The target is the small subunit of nitrite reductase (NADH) from Actinomycetota.

Target sequence: MTRWTVVCRYDDLIPERGVAALVDGEAVAVFRTHDGVLHALSNTDPFSEASVLSRGIVGDRDGAPTVASPIYKQRFDLRTGTCLDDPDVAVARYPVRVTDGIVEVGGA

Starting nanobody, numbered sequentially along its chain: QLQLVESGGGLVQAGGSMRLSCAASGSIIGAPMGWHRQAPGKQRELVAAIYDGLIYYDDSVKGRFTISRDNTKNTVYLQMNSLKVEDTAVYYCARPQRRNYRLLYWGQGTQVTVSS

Co-folded model of the target and the binder:
Amino acid sequence: MTRWTVVCRYDDLIPERGVAALVDGEAVAVFRTHDGVLHALSNTDPFSEASVLSRGIVGDRDGAPTVASPIYKQRFDLRTGTCLDDPDVAVARYPVRVTDGIVEVGGA
Amino acid sequence: QLQLVESGGGLVQAGGSMRLSCAASGSIIGAPMGWHRQAPGKQRELVAAIYDGLIYYDDSVKGRFTISRDNTKNTVYLQMNSLKVEDTAVYYCARPQRRNYRLLYWGQGTQVTVSS
């Protein structure tokens, strides 16, 4: 059973910015891209070993939405969690939904 | 291969100050640089980082530690004030490899011991 954790109101999210939330004891980064789509990834940057991805810079590569770690600038695909700079590295993805204007993140 | 050499560690009383240096064998211009630490029995953690004027501090050191860089000397510094026993660790300097950020260069580390 997927447990859904309330994070915030959808309208409180700033496009092209991330927020951090605790989901079942795990730090999760939630992003709203310019097209209004939500993405949720582990907040832990595997290169710096710091919980910082929600502070990263949202961008794109050939139309794919990305986030660059604020520390060492490795980029992660927001849809897949895959590192663009190292195909052997990925961060966990989390399900995310909006119900009645409320953003919820599911456990992995 | 770029080499990073940390120095300046040692024994210090709680409440004291210490400055660490990280000397690079080549240019650090345009590179993100970070200080990490590893206490006994714990995982390595990021302490501070600096990139093009943007500065990060872990919450546990914010207000007490200051990261800076001197590009003419290819050196990054960590000024540590108001030291606490929990700051005891081996401190490592790191930066990503040029052209590809998948790998980091790491120094060998310098021990900082804070006694009460």
């Amino acid at each position: 059973m997927t447990r859904w954790t309330v994070v915030c109101r959808y309208d409180d999210l700033i496009p092209e910015r991330g927020v951090a939330a605790l989901v079942d004891g795990e730090a999760v980064a939630v992003f709203r891209t310019h097209d209004g789509v939500l993405h949720a990834l582990s907040n832990t940057d595997p290169f710096s070993e710091a919980s910082v991805l929600s502070r990263g810079i949202v961008g794109d590569r050939d139309g794919a939405p990305t986030v660059a770690s604020p520390i060492y600038k490795q980029r992660f695909d927001l849809r897949t969690g895959t590192c663009l700079d190292d195909p052997d590295v990925a961060v966990a993805r989390y399900p995310v939904r909006v119900t009645d204007g409320i953003v919820e993140v599911g456990g992995a | 291969q770029l080499q990073l050499v940390e120095s300046g560690g040692g024994l210090v009383q709680a409440g004291g100050s210490m400055r660490l240096s990280c000397a690079a064998s080549g240019s650090i211009i345009g590179a993100p640089m970070g200080w990490h630490r590893q206490a006994p029995g714990k995982q390595r953690e990021l302490v501070a980082a600096i990139y093009d004027g943007l500065i990060y501090y872990d919450d546990s050191v914010k207000g007490r530690f200051t990261i800076s860089r001197d590009n003419t000397k290819n050196t990054v510094y960590l000024q540590m004030n108001s030291l606490k026993v929990e700051d005891t660790a081996v401190y490592y300097c790191a930066r990503p490899q040029r052209r590809n950020y998948r790998l980091l260069y790491w120094g060998q580390g310098t021990q900082v011991t804070v006694s009460s």

All structures and verdicts on binding here come from computation, and none from measurement.

What does Tyr56Val, in the binder's CDR2, do to the starting design?

The modelled interface deteriorates. Valine gives up an aromatic ring and a hydroxyl, but neither design has a reliable placement on the target, so no contact explains the result. The starting design remains the parent sequence, the best so far and the basis for the next variant.

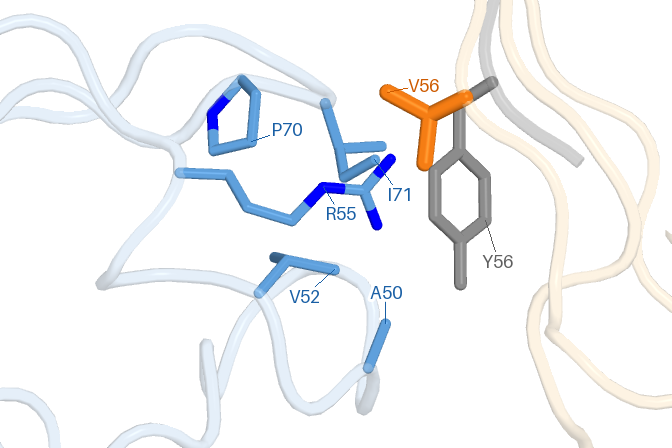
Tyr56Val is shown with the old side chain in gray, the new one in orange, and target residues including Arg55, Pro70 and Ile71 in blue. Throughout, dashed lines are the polar contacts of just the one model drawn; some don't hold up in repeat predictions, and the text doesn't count them.

How does the binder fare with Gly34Ile in CDR1, Tyr51Phe in CDR2, and Arg102Glu and Leu104Asp in CDR3?

This variant comes out behind in the prediction. It adds bulk where there was no side chain, removes a hydroxyl and makes CDR3 more acidic. Its position on the target is uncertain, and no single replacement can be blamed.

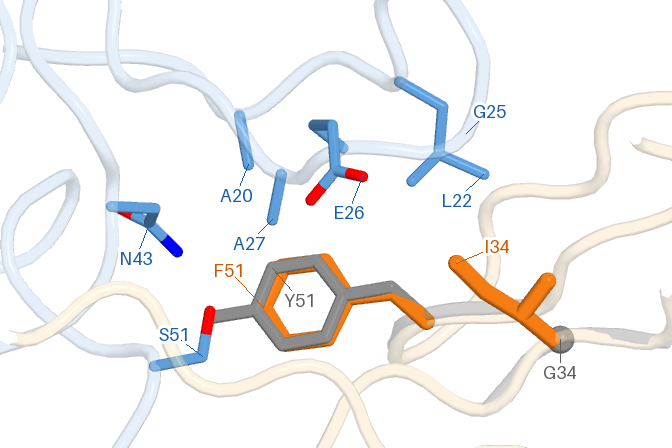
Tyr51Phe and Gly34Ile appear near target Leu22, Glu26 and Asn43, with the old binder laid onto the new pose.

What if the binder's Tyr51Phe comes instead with Tyr56Ile and Arg102Trp?

The combination is computed to be unfavorable. All three replacements make the loops more hydrophobic, yet the extra nonpolar surface yields no dependable pose, and the parent sequence stays.

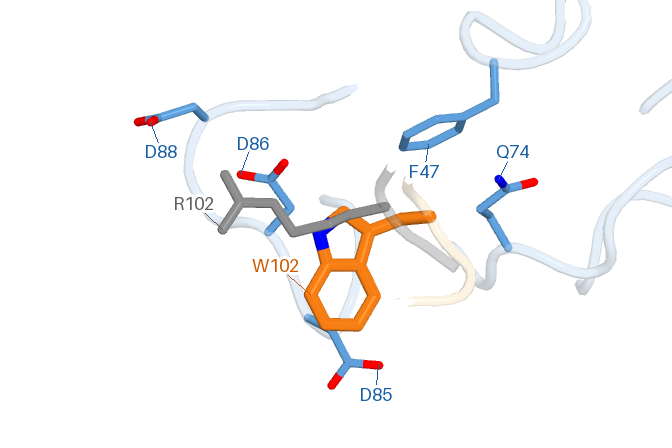
Arg102Trp is drawn with target Phe47, Gln74, Asp85, Asp86 and Asp88.

Is the binder more or less likely to bind with Ala49Leu in CDR2?

It is less likely to bind, by the model. A methyl group becomes a larger, branched side chain that might crowd its neighbors, though the complex is too uncertain to confirm this.

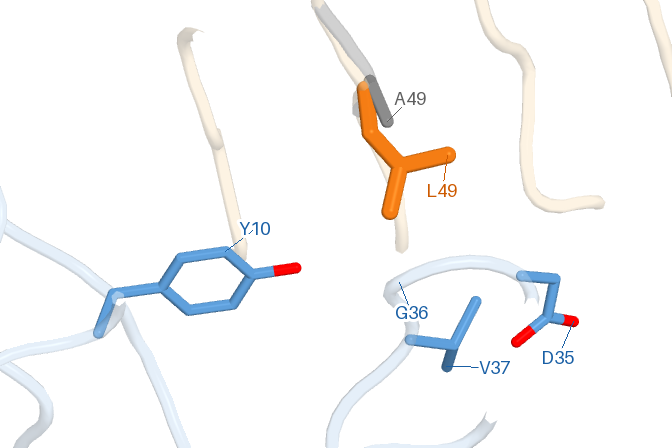
Ala49Leu is shown with target Tyr10, Asp35 and Val37, the old binder overlaid on the new pose.

What follows from Pro96Tyr in the binder's CDR3?

The prediction puts it behind the parent sequence. Tyrosine releases proline's backbone constraint and adds a large ring, but there are no trustworthy contacts to show which change matters.

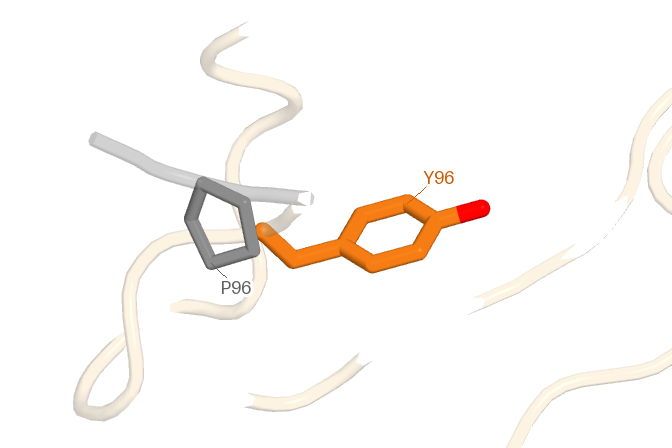
Pro96Tyr is shown with the old binder laid onto the new pose and no target residue close enough to draw.

How do the binder replacements Tyr51Trp, Tyr101Trp and Leu104Asp perform together?

They make the modelled interface deteriorate. Aromatic rings grow in CDR2 and CDR3 while a hydrophobic side chain becomes an acid, and the nanobody still finds no definite site.

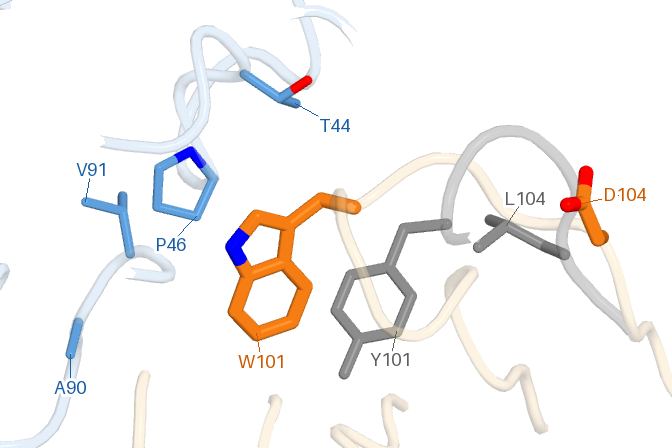
Tyr101Trp and Leu104Asp appear with target Thr44, Pro46 and Val91, the old binder superimposed on the new pose.

What happens when the binder's CDR3 takes Ala94Pro, Tyr101Glu and Leu104Asp?

The model rates this variant less likely to bind. Proline restricts the base of the loop and two acids replace side chains suited to packing, but the unresolved pose leaves the cause open.

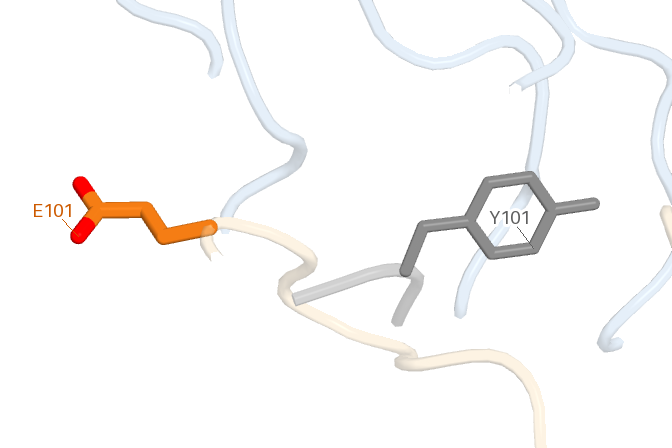
Tyr101Glu is shown with the old binder overlaid on the new pose and no target residue within drawing range.

Does Gly34Gln, alone in the binder's CDR1, help or hurt?

It is computed to be unfavorable. Like the earlier isoleucine, glutamine needs room that glycine does not. Limited space would fit both results, but that is an inference with no reliable contacts behind it.

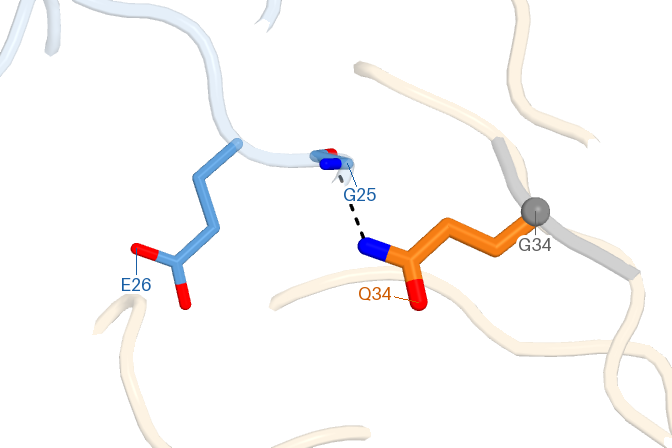
Gly34Gln is drawn with target Gly25 and Glu26, the old binder laid onto the new pose.

Where does a binder with Tyr51Trp, Tyr56Met, Tyr101Ser and Leu104Glu stand?

It falls behind in the prediction, again without a settled pose. Every variant so far with an acid at binder position 104 has lost ground, although always alongside other replacements.

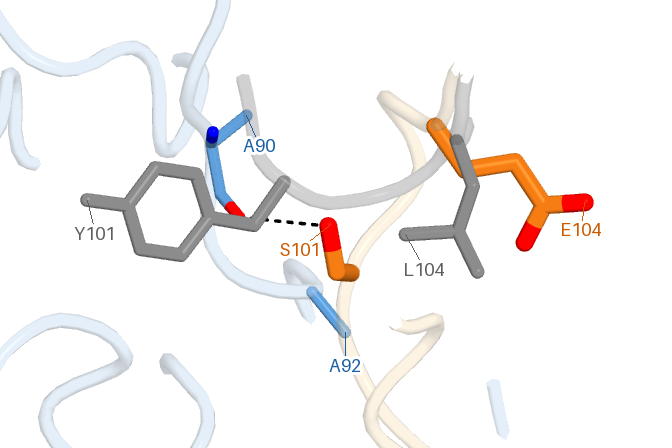
Tyr101Ser and Leu104Glu appear with target Ala90 and Ala92, the old binder overlaid on the new pose.

What is the effect of Pro96Met in the binder's CDR3?

The modelled interface deteriorates. Methionine is more flexible than the tyrosine tried here, but both are larger than proline. Size may be the difficulty, though the uncertain placement cannot establish that.

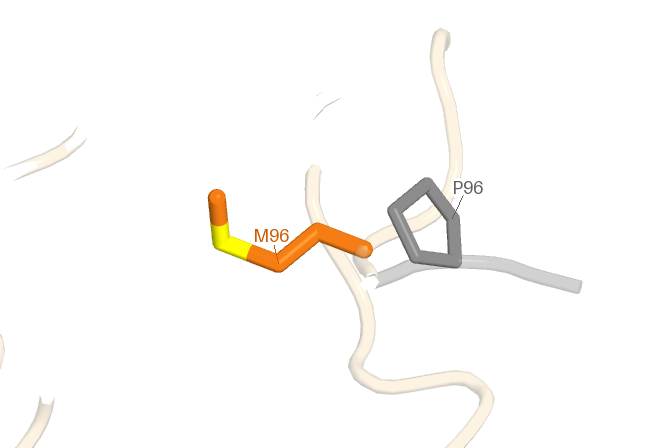
Pro96Met is shown with the old binder superimposed on the new pose and no target residue near enough to include.

How does the binder respond to Tyr51Phe, Ala94His and Leu104Met?

This set is computed to be unfavorable, so the starting design is still the parent sequence. Two fairly conservative replacements accompany a bulkier, polar residue at the base of CDR3, and no credible pose separates their effects.

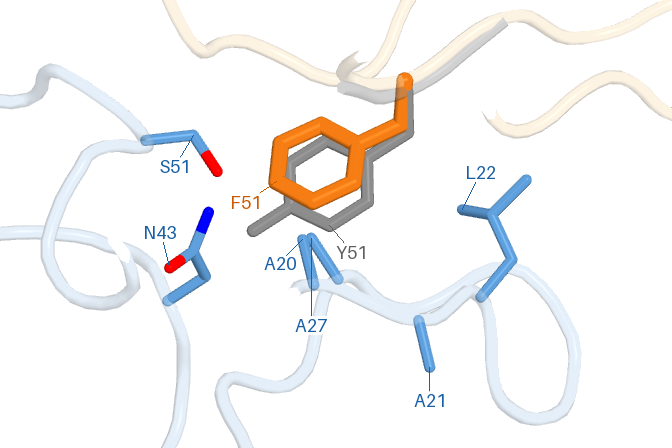
Tyr51Phe is drawn with target residues including Ala20, Leu22 and Asn43, the old binder laid onto the new pose.

What does Leu54Glu do in the binder's CDR2?

The modelled interface improves, and this variant becomes the parent sequence. Contacts can now be described: binder His36, Pro96 and Leu104 lie against target Tyr72, and binder Ala49 meets target Ile71. Glu54 itself makes no consistent contact with the target, so its own interactions do not explain the gain. Exchanging a hydrophobic side chain for a charge may discourage competing orientations.

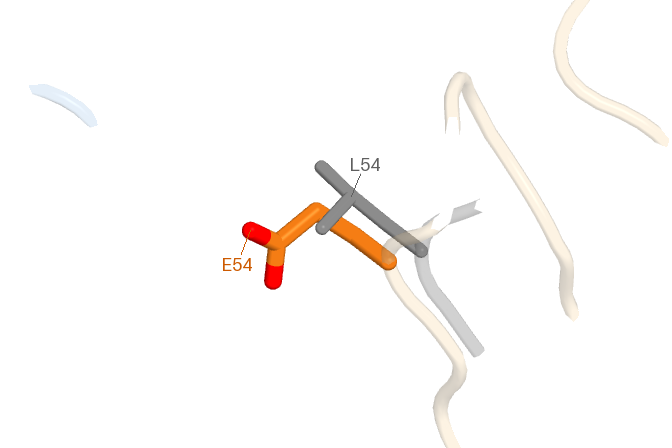
Leu54Glu is shown with no target residue close enough to draw.

What comes of Pro96Ala, Gln97Asp, Arg98Leu and Leu104Phe in the binder's CDR3?

The variant comes out ahead in the prediction, and all four are carried forward. Ala96 keeps proline's contact with target Tyr72, while Phe104 reaches target Phe47 as well as Tyr72, plausibly because a flat ring suits this aromatic patch. Leu98 rests against target Lys73, whereas Arg98 had no lasting partner and might have been repelled by that lysine. Position 97 has no stable target contact before or after.

Elsewhere, binder Glu54 gains a salt bridge to target Lys73, and target Glu49 gains a hydrogen bond with binder His36 and packing from binder Arg44. The binder loses the His36 contact with target Tyr72, the Ala49 packing against target Ile71, and a backbone hydrogen bond from Tyr101 to target Gln74. The credit belongs to the group.

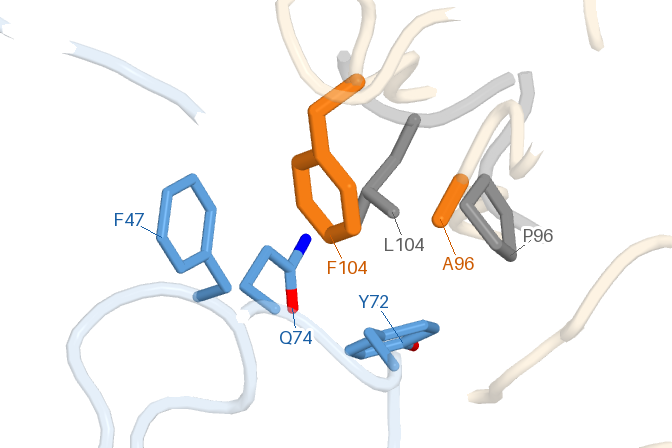
Leu104Phe and Pro96Ala are shown with target Phe47, Tyr72 and Gln74.

How do Ala49Ser and Tyr51Phe in CDR2, with Asn100Gly in CDR3, affect the binder?

By the model it is more likely to bind, and it becomes the parent sequence. Ser49 only grazes target Ile71, as alanine did, and Phe51 keeps tyrosine's packing against target Lys73, so that contact does not need the hydroxyl. Gly100 forms a backbone hydrogen bond to target Arg75 where asparagine had no steady partner, perhaps because glycine lets the loop bend more freely.

Binder His36 and Ala94 also settle against target Tyr72, and binder Tyr101 against target Leu84. No replacement is isolated here, and Tyr51Phe has also appeared in variants that fell behind, so a group's outcome says little about any one member.

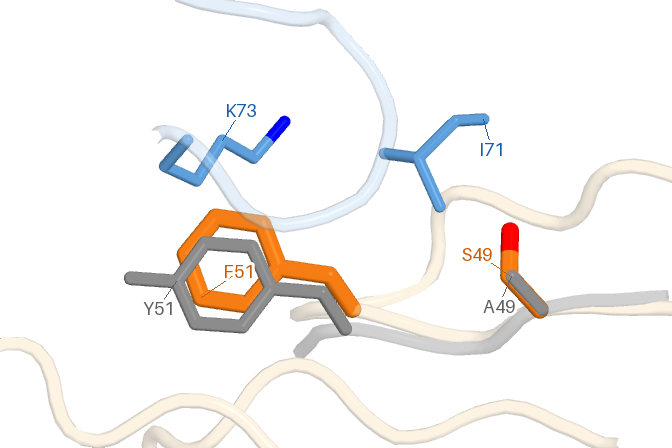
Tyr51Phe and Ala49Ser are drawn with target Ile71 and Lys73.

What is the result of Arg102Gly in the binder's CDR3?

The modelled interface deteriorates, and arginine is retained. Arg102 lies along target Lys73, Gln74, Arg75 and Asp85, hydrogen-bonds to the backbone of Lys73, and makes backbone hydrogen bonds to Gln74 and Asp85. Glycine merely brushes Asp85. Arginine's reach and hydrogen bonding appear to outweigh the cost of sitting near the positive charge of target Arg75.

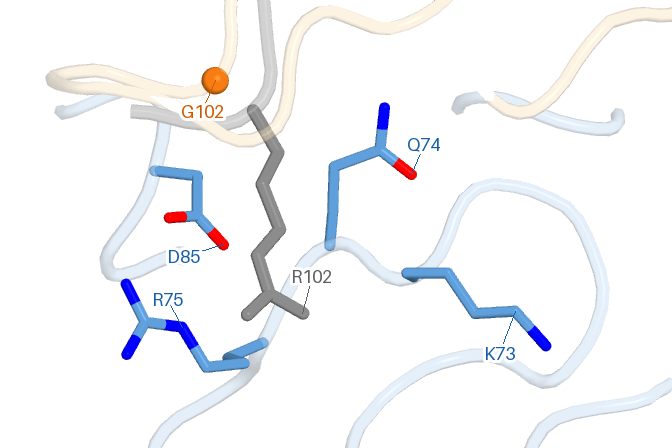
Arg102Gly is shown with target Lys73, Gln74, Arg75 and Asp85.

How does Tyr101Arg, in the same binder loop, compare with the parent sequence?

It is computed to be favorable and is kept. Tyrosine packed against target Leu84 and Asp85, whereas Arg101 only skims Asp85. Its binder neighbor Arg102, however, gains a salt bridge to Asp85, while giving up its packing against target Gln74 and its backbone hydrogen bonds to Gln74 and Asp85. The benefit may therefore be indirect, with the loop shifting to make a better charge pair.

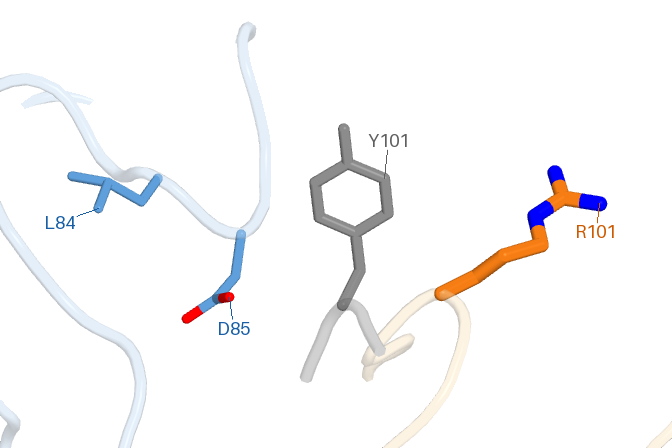
Tyr101Arg appears with target Leu84 and Asp85.

What does Leu98Asp do in the binder's CDR3?

It comes out far behind in the prediction, so leucine stays. Leu98 leans on target Lys73, but Asp98 holds no regular target contact, and binder Arg102 also loses its packing against target Arg75. An acid might seem a natural partner for lysine, yet lysine also has a long hydrocarbon stem. Leucine probably covers that stem, a role the short, charged aspartate cannot fill, while binder Glu54 already pairs with the charged tip.

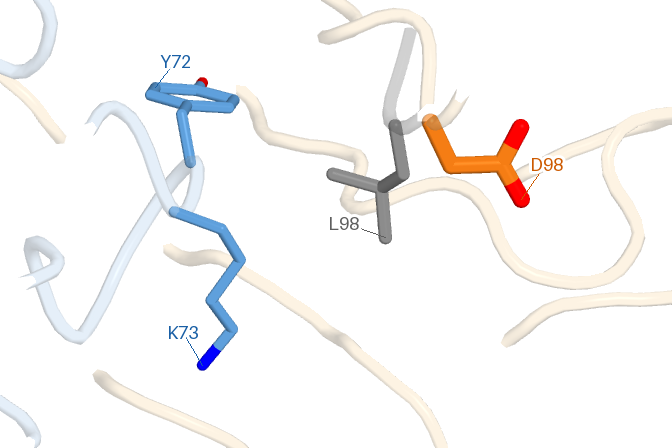
Leu98Asp is drawn with target Tyr72 and Lys73.

The best design overall carries Ala49Ser, Tyr51Phe, Leu54Glu, Pro96Ala, Gln97Asp, Arg98Leu, Asn100Gly, Tyr101Arg and Leu104Phe. It comes out far ahead of the start in the prediction, with a confidently modelled interface.

Final sequence: QLQLVESGGGLVQAGGSMRLSCAASGSIIGAPMGWHRQAPGKQRELVASIFDGEIYYDDSVKGRFTISRDNTKNTVYLQMNSLKVEDTAVYYCARADLRGRRLFYWGQGTQVTVSS

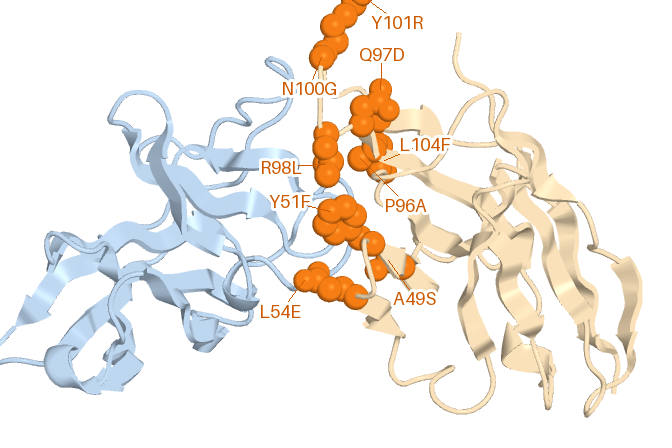
The final complex shows the target in pale blue and the binder in pale orange, with side chains that differ from the start as orange spheres.

The predictions favor a binder that surrounds the target's loop residue Tyr72 with small residues and rings. Binder Pro32, Ala94, Ala96 and Phe104 pack against it, the Gly34 backbone and framework His36 hydrogen-bond to it, and Phe104 extends to target Phe47. Nearby, binder Tyr56 and framework Leu46 cover target Ile71, with Leu46 also meeting target Ser48 and Ala50.

At the target's charged residues, the model favors packing combined with an opposite charge. Target Lys73, on a strand, takes hydrophobic side chains at binder positions 51 and 98 and a glutamate at 54. Target Glu49 forms a salt bridge with binder Arg44 and a hydrogen bond with His36. Target Asp85 pairs with binder Arg102, which also reaches the Lys73 backbone, and arginine is preferred to tyrosine at binder position 101.

The predictions argue most strongly against aspartate at binder position 98. They also disfavor glycine at 102 and, on weaker evidence from variants without a reliable pose, valine at 56, bulky residues at 34, 49 and 96, and combinations that put an acid at 104.